Side-chain swaps in a minibinder for methionine--tRNA ligase

The target, methionine--tRNA ligase from a candidate division WWE3 bacterium (possibly a single domain): MTPITKQKPEIDFEDFSKVEIRVGEIIECDYLEGSEKILKLKVDFGDLGLRQILSGIAKHYSPQELLKKKTLFVLNIKPRKILGYESQGMLFAADNQEGRPVFVVPEQNLHNGAEMI

The starting binder, 67 residues long: QDLEYEMRRLLDIFSDIVDEEFIEEMMRSARQIQAERPGLSIYEIQMEVLERFEARLDAAYERKRAQ

In silico complex, binder last:
């Protein structure tokens, strides 16, 4: 087994272009009632409207740390219900060496809903 | 690529709602799905497990909130 078996297969640009990644601003952030591990986010995507997104990052981040944060989300992942709450997107993050999720943020201020190309 | 690691990372978000036996049951389901359908991605297996356990997770959550 070689190190390259951990890499994903090559894709055509057409496949990549199907993924919708946009800047969202977290305008509300609360713990899910009865949970210390799940945050319920209300995210503003500008002309695309508001979305509720659940994220399992409460172990590492408080609502205050996330409020008004602009970061990246995948929008066109299929919605899921988690504990009866609808989640309409996925927070874009990478774990650091300590297992803490680190956000991917715009280098400069961008409008809500700005699309990654 | 590592179903055990990625699935446990996901399921940890429920660890203050359900007990470890429940988590292990979900893990067993994940392994069964992978064995029966080895072509599924880890993400697909995660979503299938969440779907299979949705009603029971909802019930456990409602019981916790009612206390």
């Amino acid at each position: 087994m070689t190190p390259i078996t951990k890499q994903k297969p090559e894709i055509d640009f057409e496949d990549f272009s199907k993924v919708e990644i946009r800047v969202g601003e977290i305008i509300e952030c609360d713990y899910l009632e009865g949970s210390e591990k799940i945050l319920k986010l209300k995210v503003d995507f500008g002309d695309l409207g508001l979305r509720q997104i659940l994220s399992g990052i409460a172990k590492h981040y408080s609502p205050q740390e996330l409020l008004k944060k602009k970061t990246l989300f995948v929008l066109n992942i299929k919605p899921r219900k988690i504990l009866g709450y609808e989640s309409q997107g996925m927070l874009f993050a990478a774990d650091n060496q300590e297992g803490r999720p680190v956000f991917v943020v715009p280098e400069q201020n961008l409008h809500n809903g700005a699309e990654m190309i | 690529q590592d179903l055990e690691y990625e699935m446990r990372r996901l399921l940890d978000i429920f660890s203050d709602i359900v007990d470890e036996e429940f988590i292990e049951e979900m893990m067993r389901s994940a392994r069964q799905i992978q064995a029966e359908r080895p072509g599924l991605s880890i993400y697909e297996i995660q979503m299938e497990v969440l779907e299979r356990f949705e009603a029971r997770l909802d019930a456990a959550y409602e019981r916790k909130r009612a206390q």

The site is mostly loops. The binder's helix 1 meets target K37, I38 and G56, while helix 3 reaches from target I77 and R80 past L83 to E33. All structures and effects on binding described here are computed predictions, not measurements.

What comes of F14W, which enlarges a helix 1 ring resting on target I82 and L83? It is expected to reduce affinity sharply. Tryptophan keeps both partners, but binder Y61 loses target L32, so the bulk may shift the fit.

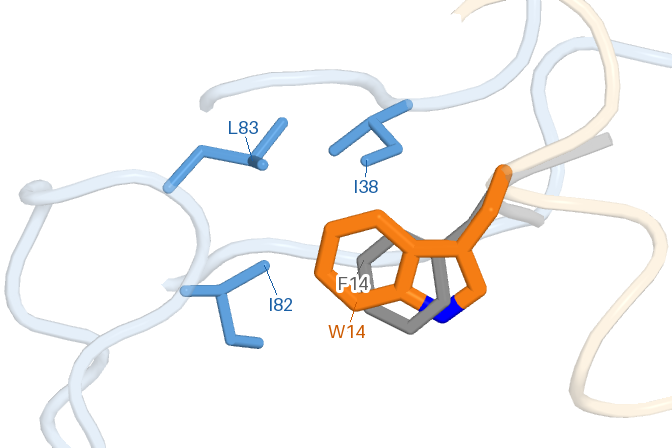
F14W with target I38, I82 and L83, showing the old side chain in gray, the new in orange and target residues in blue. In every panel, a dashed line is a polar contact in that particular model; only those that persist from model to model count as bonds in the text.

How does I13M fare, where isoleucine lies against target I38 and G56? This candidate is expected to enhance affinity and becomes the running best. Methionine touches the same pair, perhaps fitting more easily because it is unbranched. Binder Y43 gains a hydrogen bond to target R80, while binder D12 loses its backbone bond to target K37.

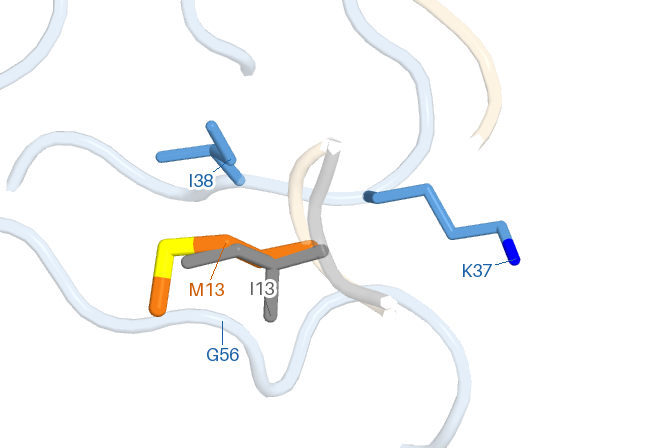
I13M with target K37, I38 and G56.

What if M13Y offers those same target residues, I38 and G56, a ring? Predicted affinity falls steeply. Tyrosine reaches both, but binder D58 loses its hydrogen bond to the target's G84 backbone, suggesting that a rigid ring displaces the binder.

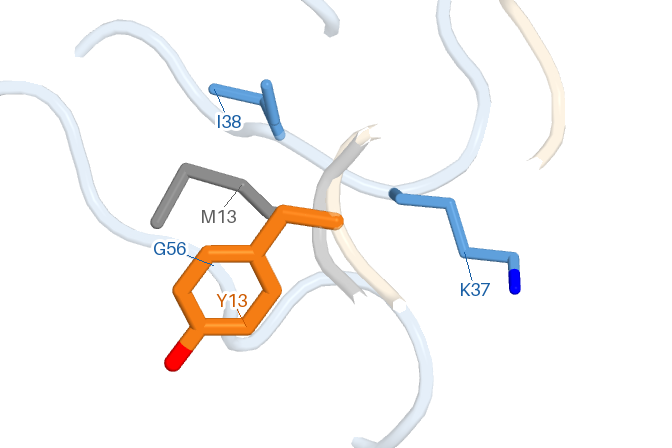
M13Y beside target K37, I38 and G56.

How does R9L do, replacing a helix 1 arginine that forms a salt bridge with target D95? The swap is expected to reduce affinity. Leucine finds no stable partner, though that alone does not show that the missing bridge is to blame.

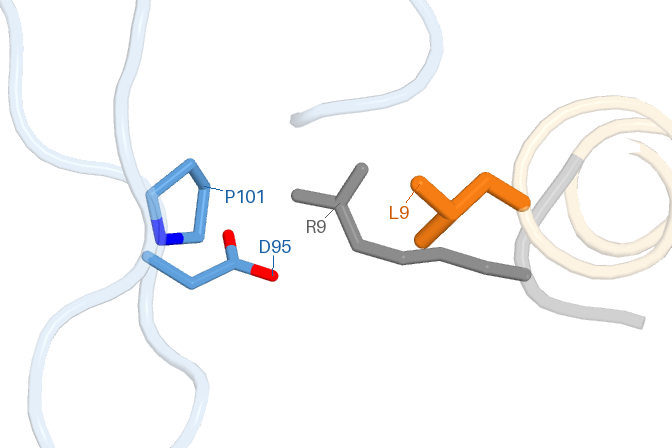
R9L with target D95 and P101.

What about Y61H in helix 3, where tyrosine contacts target L32, E33, L83 and Y85, hydrogen bonding to Y85 and the E33 backbone? Weaker binding is predicted. Histidine keeps the backbone bond and touches target G34 and L83, but seems too small to reach L32 and Y85.

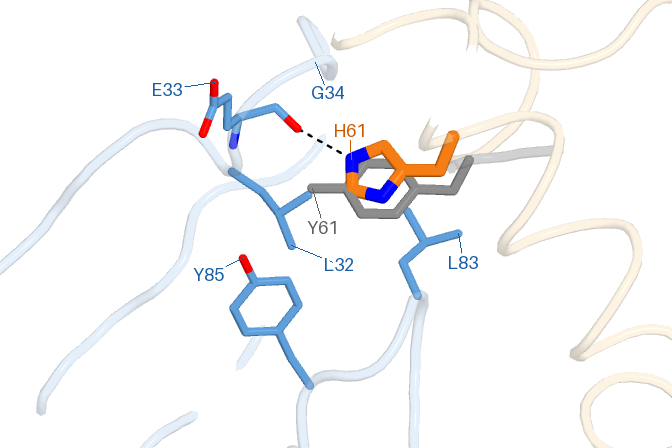
Y61H among target L32, E33, G34, L83 and Y85.

Binder D16 leans on target K37 and hydrogen bonds to the E36 backbone, so what does D16M do? It is expected to reduce affinity greatly. Methionine still meets K37, but the backbone bond, for which a carboxylate is well suited, is gone, and that is the likely cost.

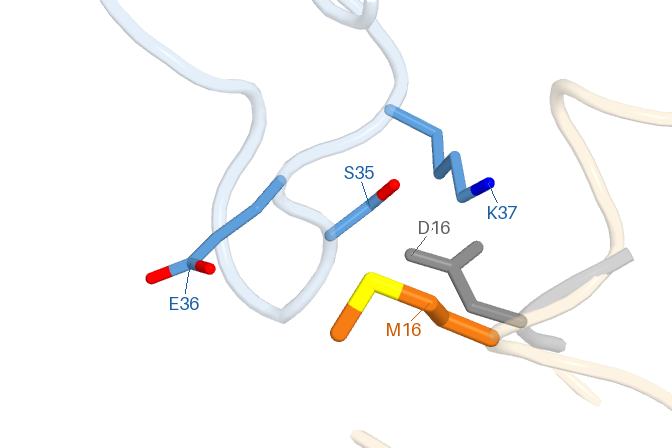
D16M with target S35, E36 and K37.

What happens with M47N, where a helix 3 methionine rests against target R80? Expected affinity rises, making this the running best. Asparagine hydrogen bonds to R80, and an amide plausibly suits that charged neighbour. Binder Y5, M13 and Y43 gain contacts with target D95, I82 and K78 respectively, though binder Y61 loses its bond to target Y85.

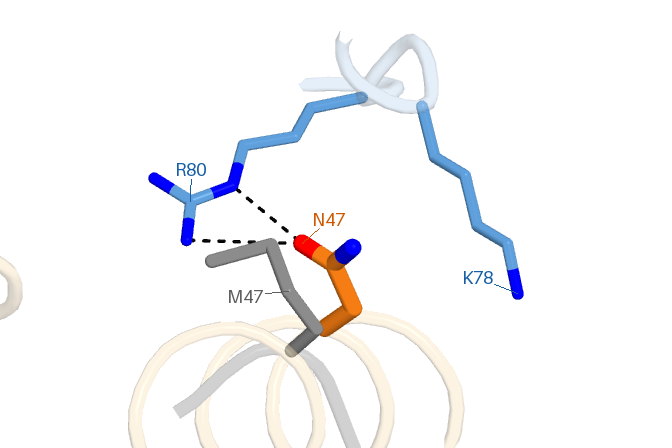
M47N with target K78 and R80.

Does Y43W matter, given that this helix 3 tyrosine touches target I77 and R80 and hydrogen bonds to R80 and the K78 backbone? Predicted affinity is about the same, and tyrosine stays. Tryptophan covers target I77, R80 and M90, perhaps making up in surface what it loses in hydrogen bonds.

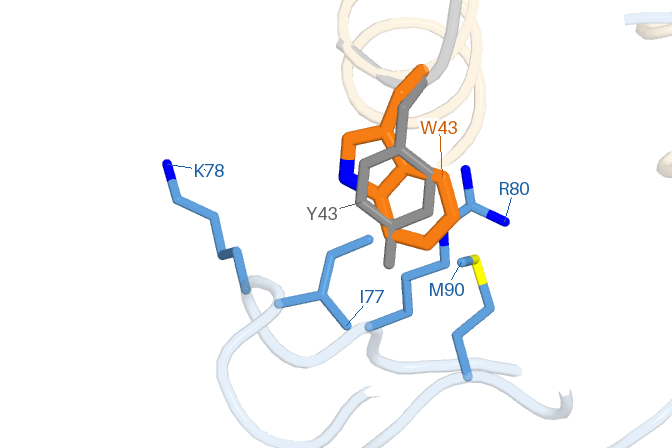
Y43W among target I77, K78, R80 and M90.

What of D16E with N47P, changing both the aspartate at target E36 and K37 and the asparagine bonded to target R80? The pair is expected to reduce affinity severely. The binder cannot be placed reliably, so its contacts are unknown. Proline may disrupt helix 3, or glutamate may overreach, but their effects cannot be separated.

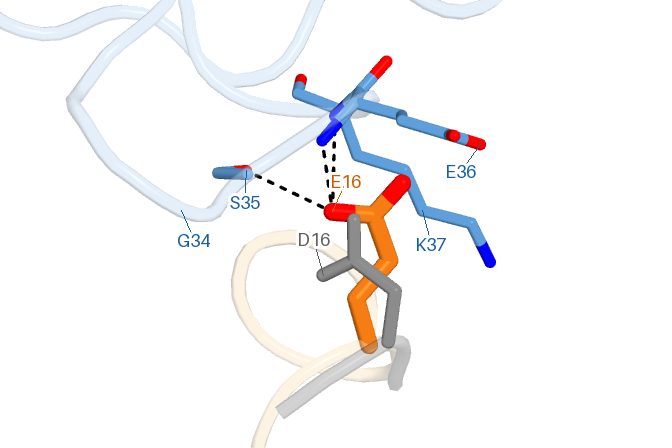
D16E with target G34, S35, E36 and K37.

How does M13E fare, putting a charge where methionine meets target I38, G56 and I82? Modelled affinity drops. Glutamate keeps I38 and G56 but loses I82, and its charge is probably ill suited to these nonpolar surroundings.

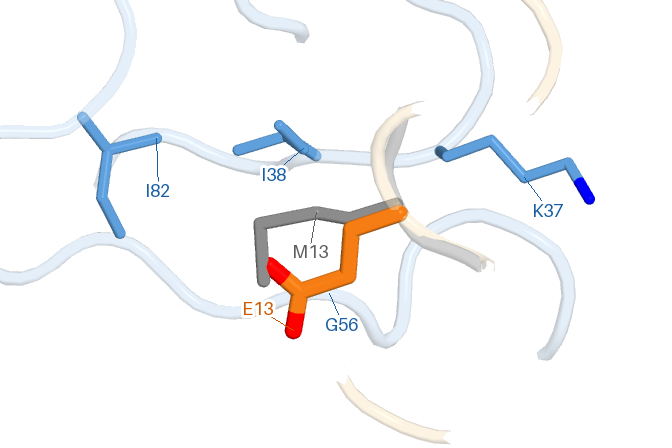
M13E with target K37, I38, G56 and I82.

What follows from F14V plus E44D, when the phenylalanine touches target I82 and L83 and the helix 3 glutamate has no lasting partner? Together they are expected to enhance affinity, and both enter the running best. Valine keeps only L83, aspartate forms a salt bridge with target K78, and binder D12 regains its backbone bond to target K37. Some contacts lapse, including binder Y5 with target D95. Either swap could account for the gain.

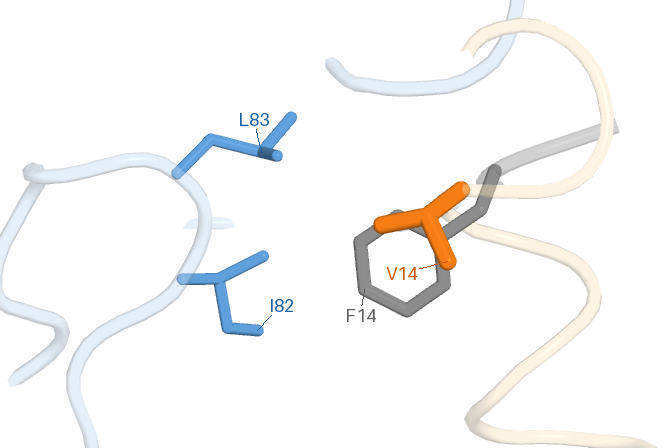
F14V with target I82 and L83.

And D44E with R65Y, altering the helix 3 salt bridges to target K78 and E33? This candidate is expected to reduce affinity. Glutamate settles on nothing, while tyrosine lies against target G34 and bonds to its backbone. Losing both bridges is the likely cause, in unknown shares.

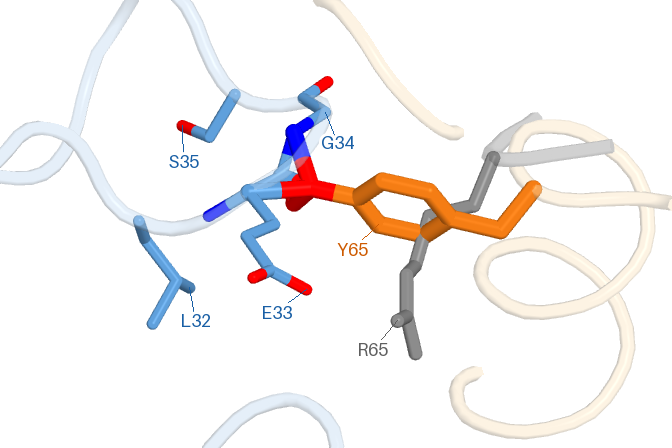
R65Y near target L32, E33, G34 and S35.

What does R9A do to the running best, whose arginine still pairs with target D95? Affinity is expected to hold roughly level, and arginine is kept. Alanine makes no steady contact and binder D12 loses its backbone bond to target K37, so both that bond and the bridge appear dispensable here.

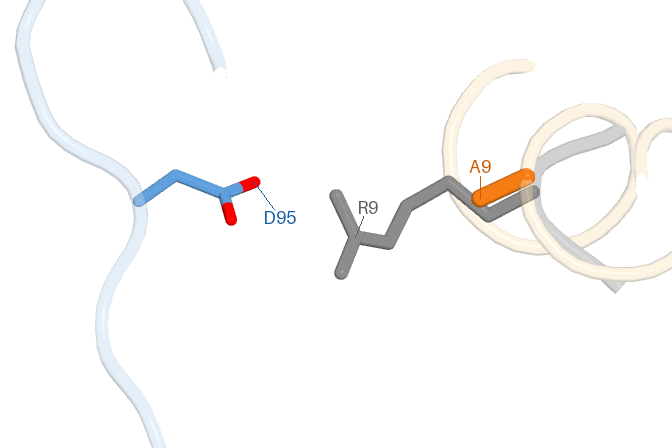
R9A with target D95.

How about Y61T, exchanging the ring that spans target L32, E33, L83 and Y85 for a short side chain? A large loss of affinity is predicted. Threonine only grazes E33 and L83, and binder D58 loses its bond to target G84. As with histidine, the trouble seems to be reach.

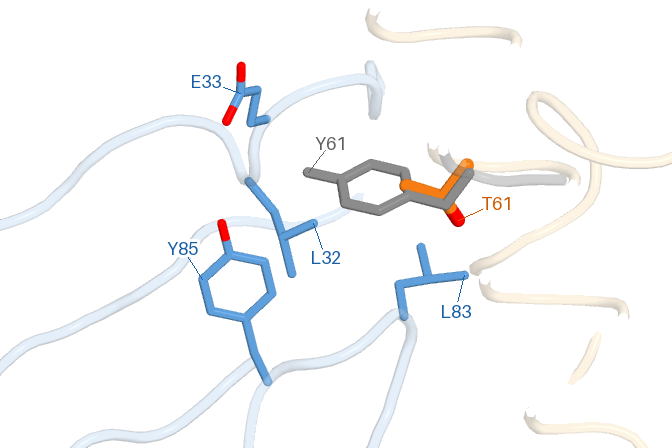
Y61T among target L32, E33, L83 and Y85.

Does length count in D12E, where a helix 1 aspartate forms salt bridges with target K37 and K59? Little change in affinity is expected, so aspartate remains. Glutamate loses K59 and the backbone bond to K37 but keeps the K37 bridge, which may be enough.

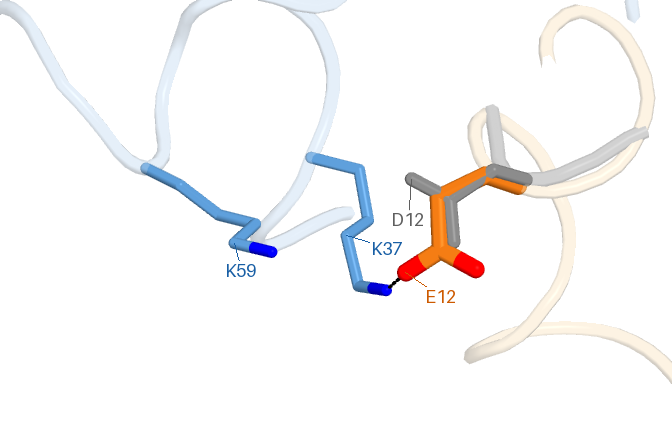
D12E with target K37 and K59.

What does L57Y bring to a helix 3 position that just brushes target L83? It is expected to reduce affinity markedly. Tyrosine settles against L83 and hydrogen bonds to the target's K81 backbone, so the contacts do not explain the result.

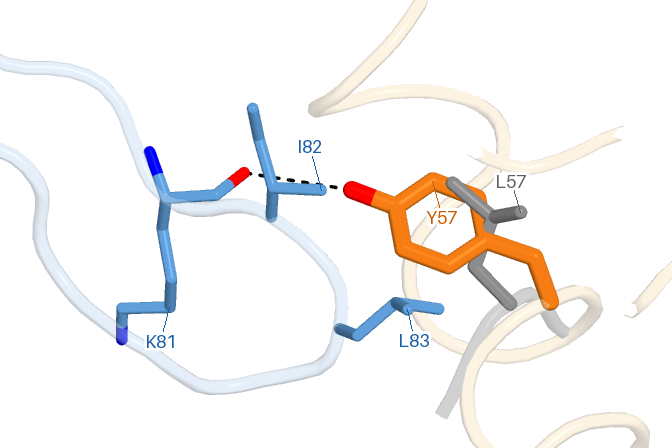
L57Y with target K81, I82 and L83.

What if R9Y puts a ring in place of the bridge to target D95? Predicted affinity hardly moves, and the running best stands. Tyrosine only skims D95, again suggesting the bridge is optional. Leucine's earlier penalty may reflect that particular side chain or the different design around it.

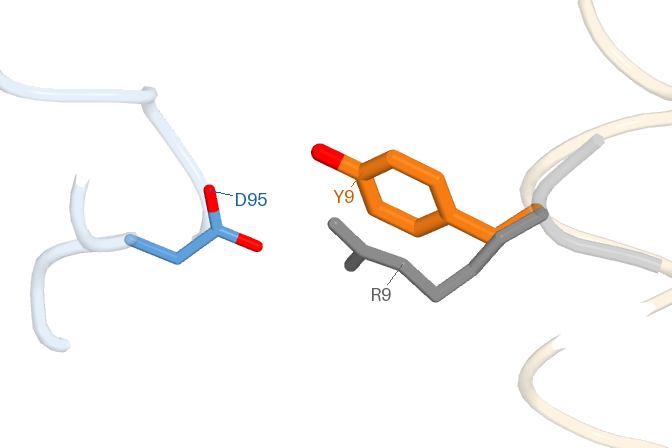
R9Y with target D95.

How does Y43I fare, now that tyrosine lies across target I77, K78 and R80 and bonds to the K78 backbone? Lower affinity is expected. Isoleucine retains only I77. Since tryptophan was tolerated, a broad ring probably matters more than the hydroxyl.

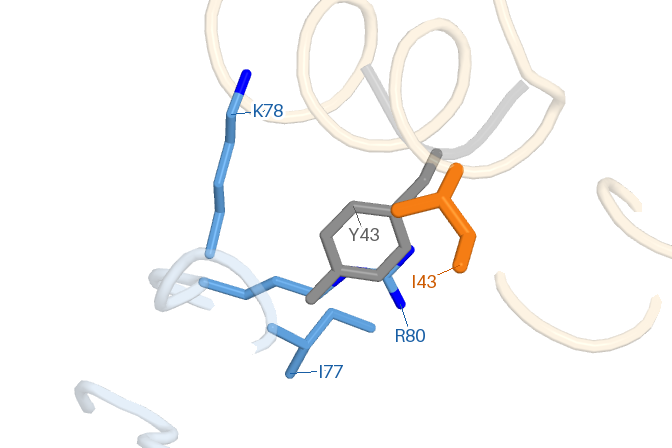
Y43I with target I77, K78 and R80.

What happens when Y43I, at that same patch, joins M13L, whose methionine touches target I38, S55, G56 and I82? The combination is expected to reduce affinity heavily. Leucine keeps only I38, and although isoleucine now reaches target I77, K78 and R80, binder N47 loses R80 and binder R9 loses target D95. The drop exceeds that of Y43I alone, suggesting that branched leucine adds a cost.

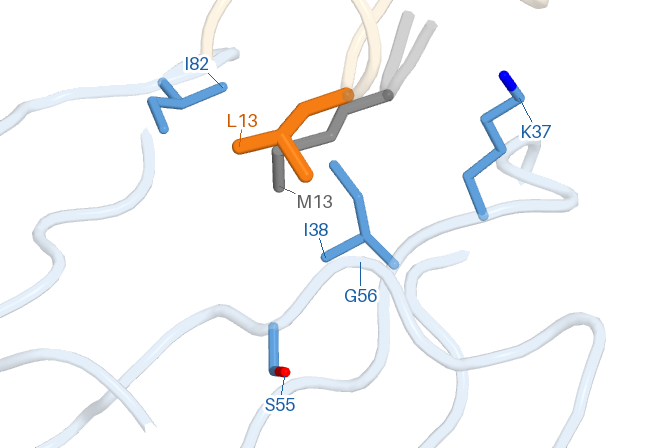
M13L with target K37, I38, S55, G56 and I82.

The best design overall carries I13M, F14V, E44D and M47N, has a confidently modelled interface, and is predicted to bind far better than the start: QDLEYEMRRLLDMVSDIVDEEFIEEMMRSARQIQAERPGLSIYDIQNEVLERFEARLDAAYERKRAQ

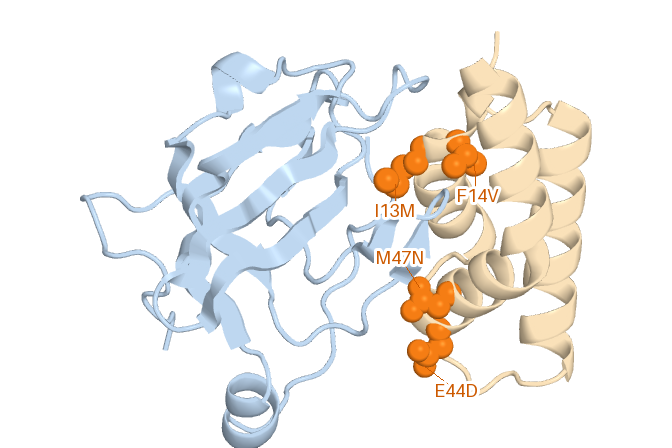
The final complex, with the target in pale blue, the binder in pale orange and side chains that differ from the start as orange spheres.

What does this target want from a binder? On helix 1, the predictions favor a flexible, nonpolar methionine at 13 against target I38 and G56, and aspartate at 16 for the target's E36 backbone. Either acid serves at 12 beside target K37, and position 9 tolerates alanine or tyrosine.

On helix 3, they favor tyrosine at 61 spanning two target loops, a large aromatic at 43, and asparagine at 47 facing target R80. Aspartate at 44, near target K78, is favored together with valine at 14. They disfavor leucine at 9, tyrosine, glutamate or probably leucine at 13, tryptophan at 14, methionine at 16, tyrosine at 57, and smaller side chains at 43 or 61.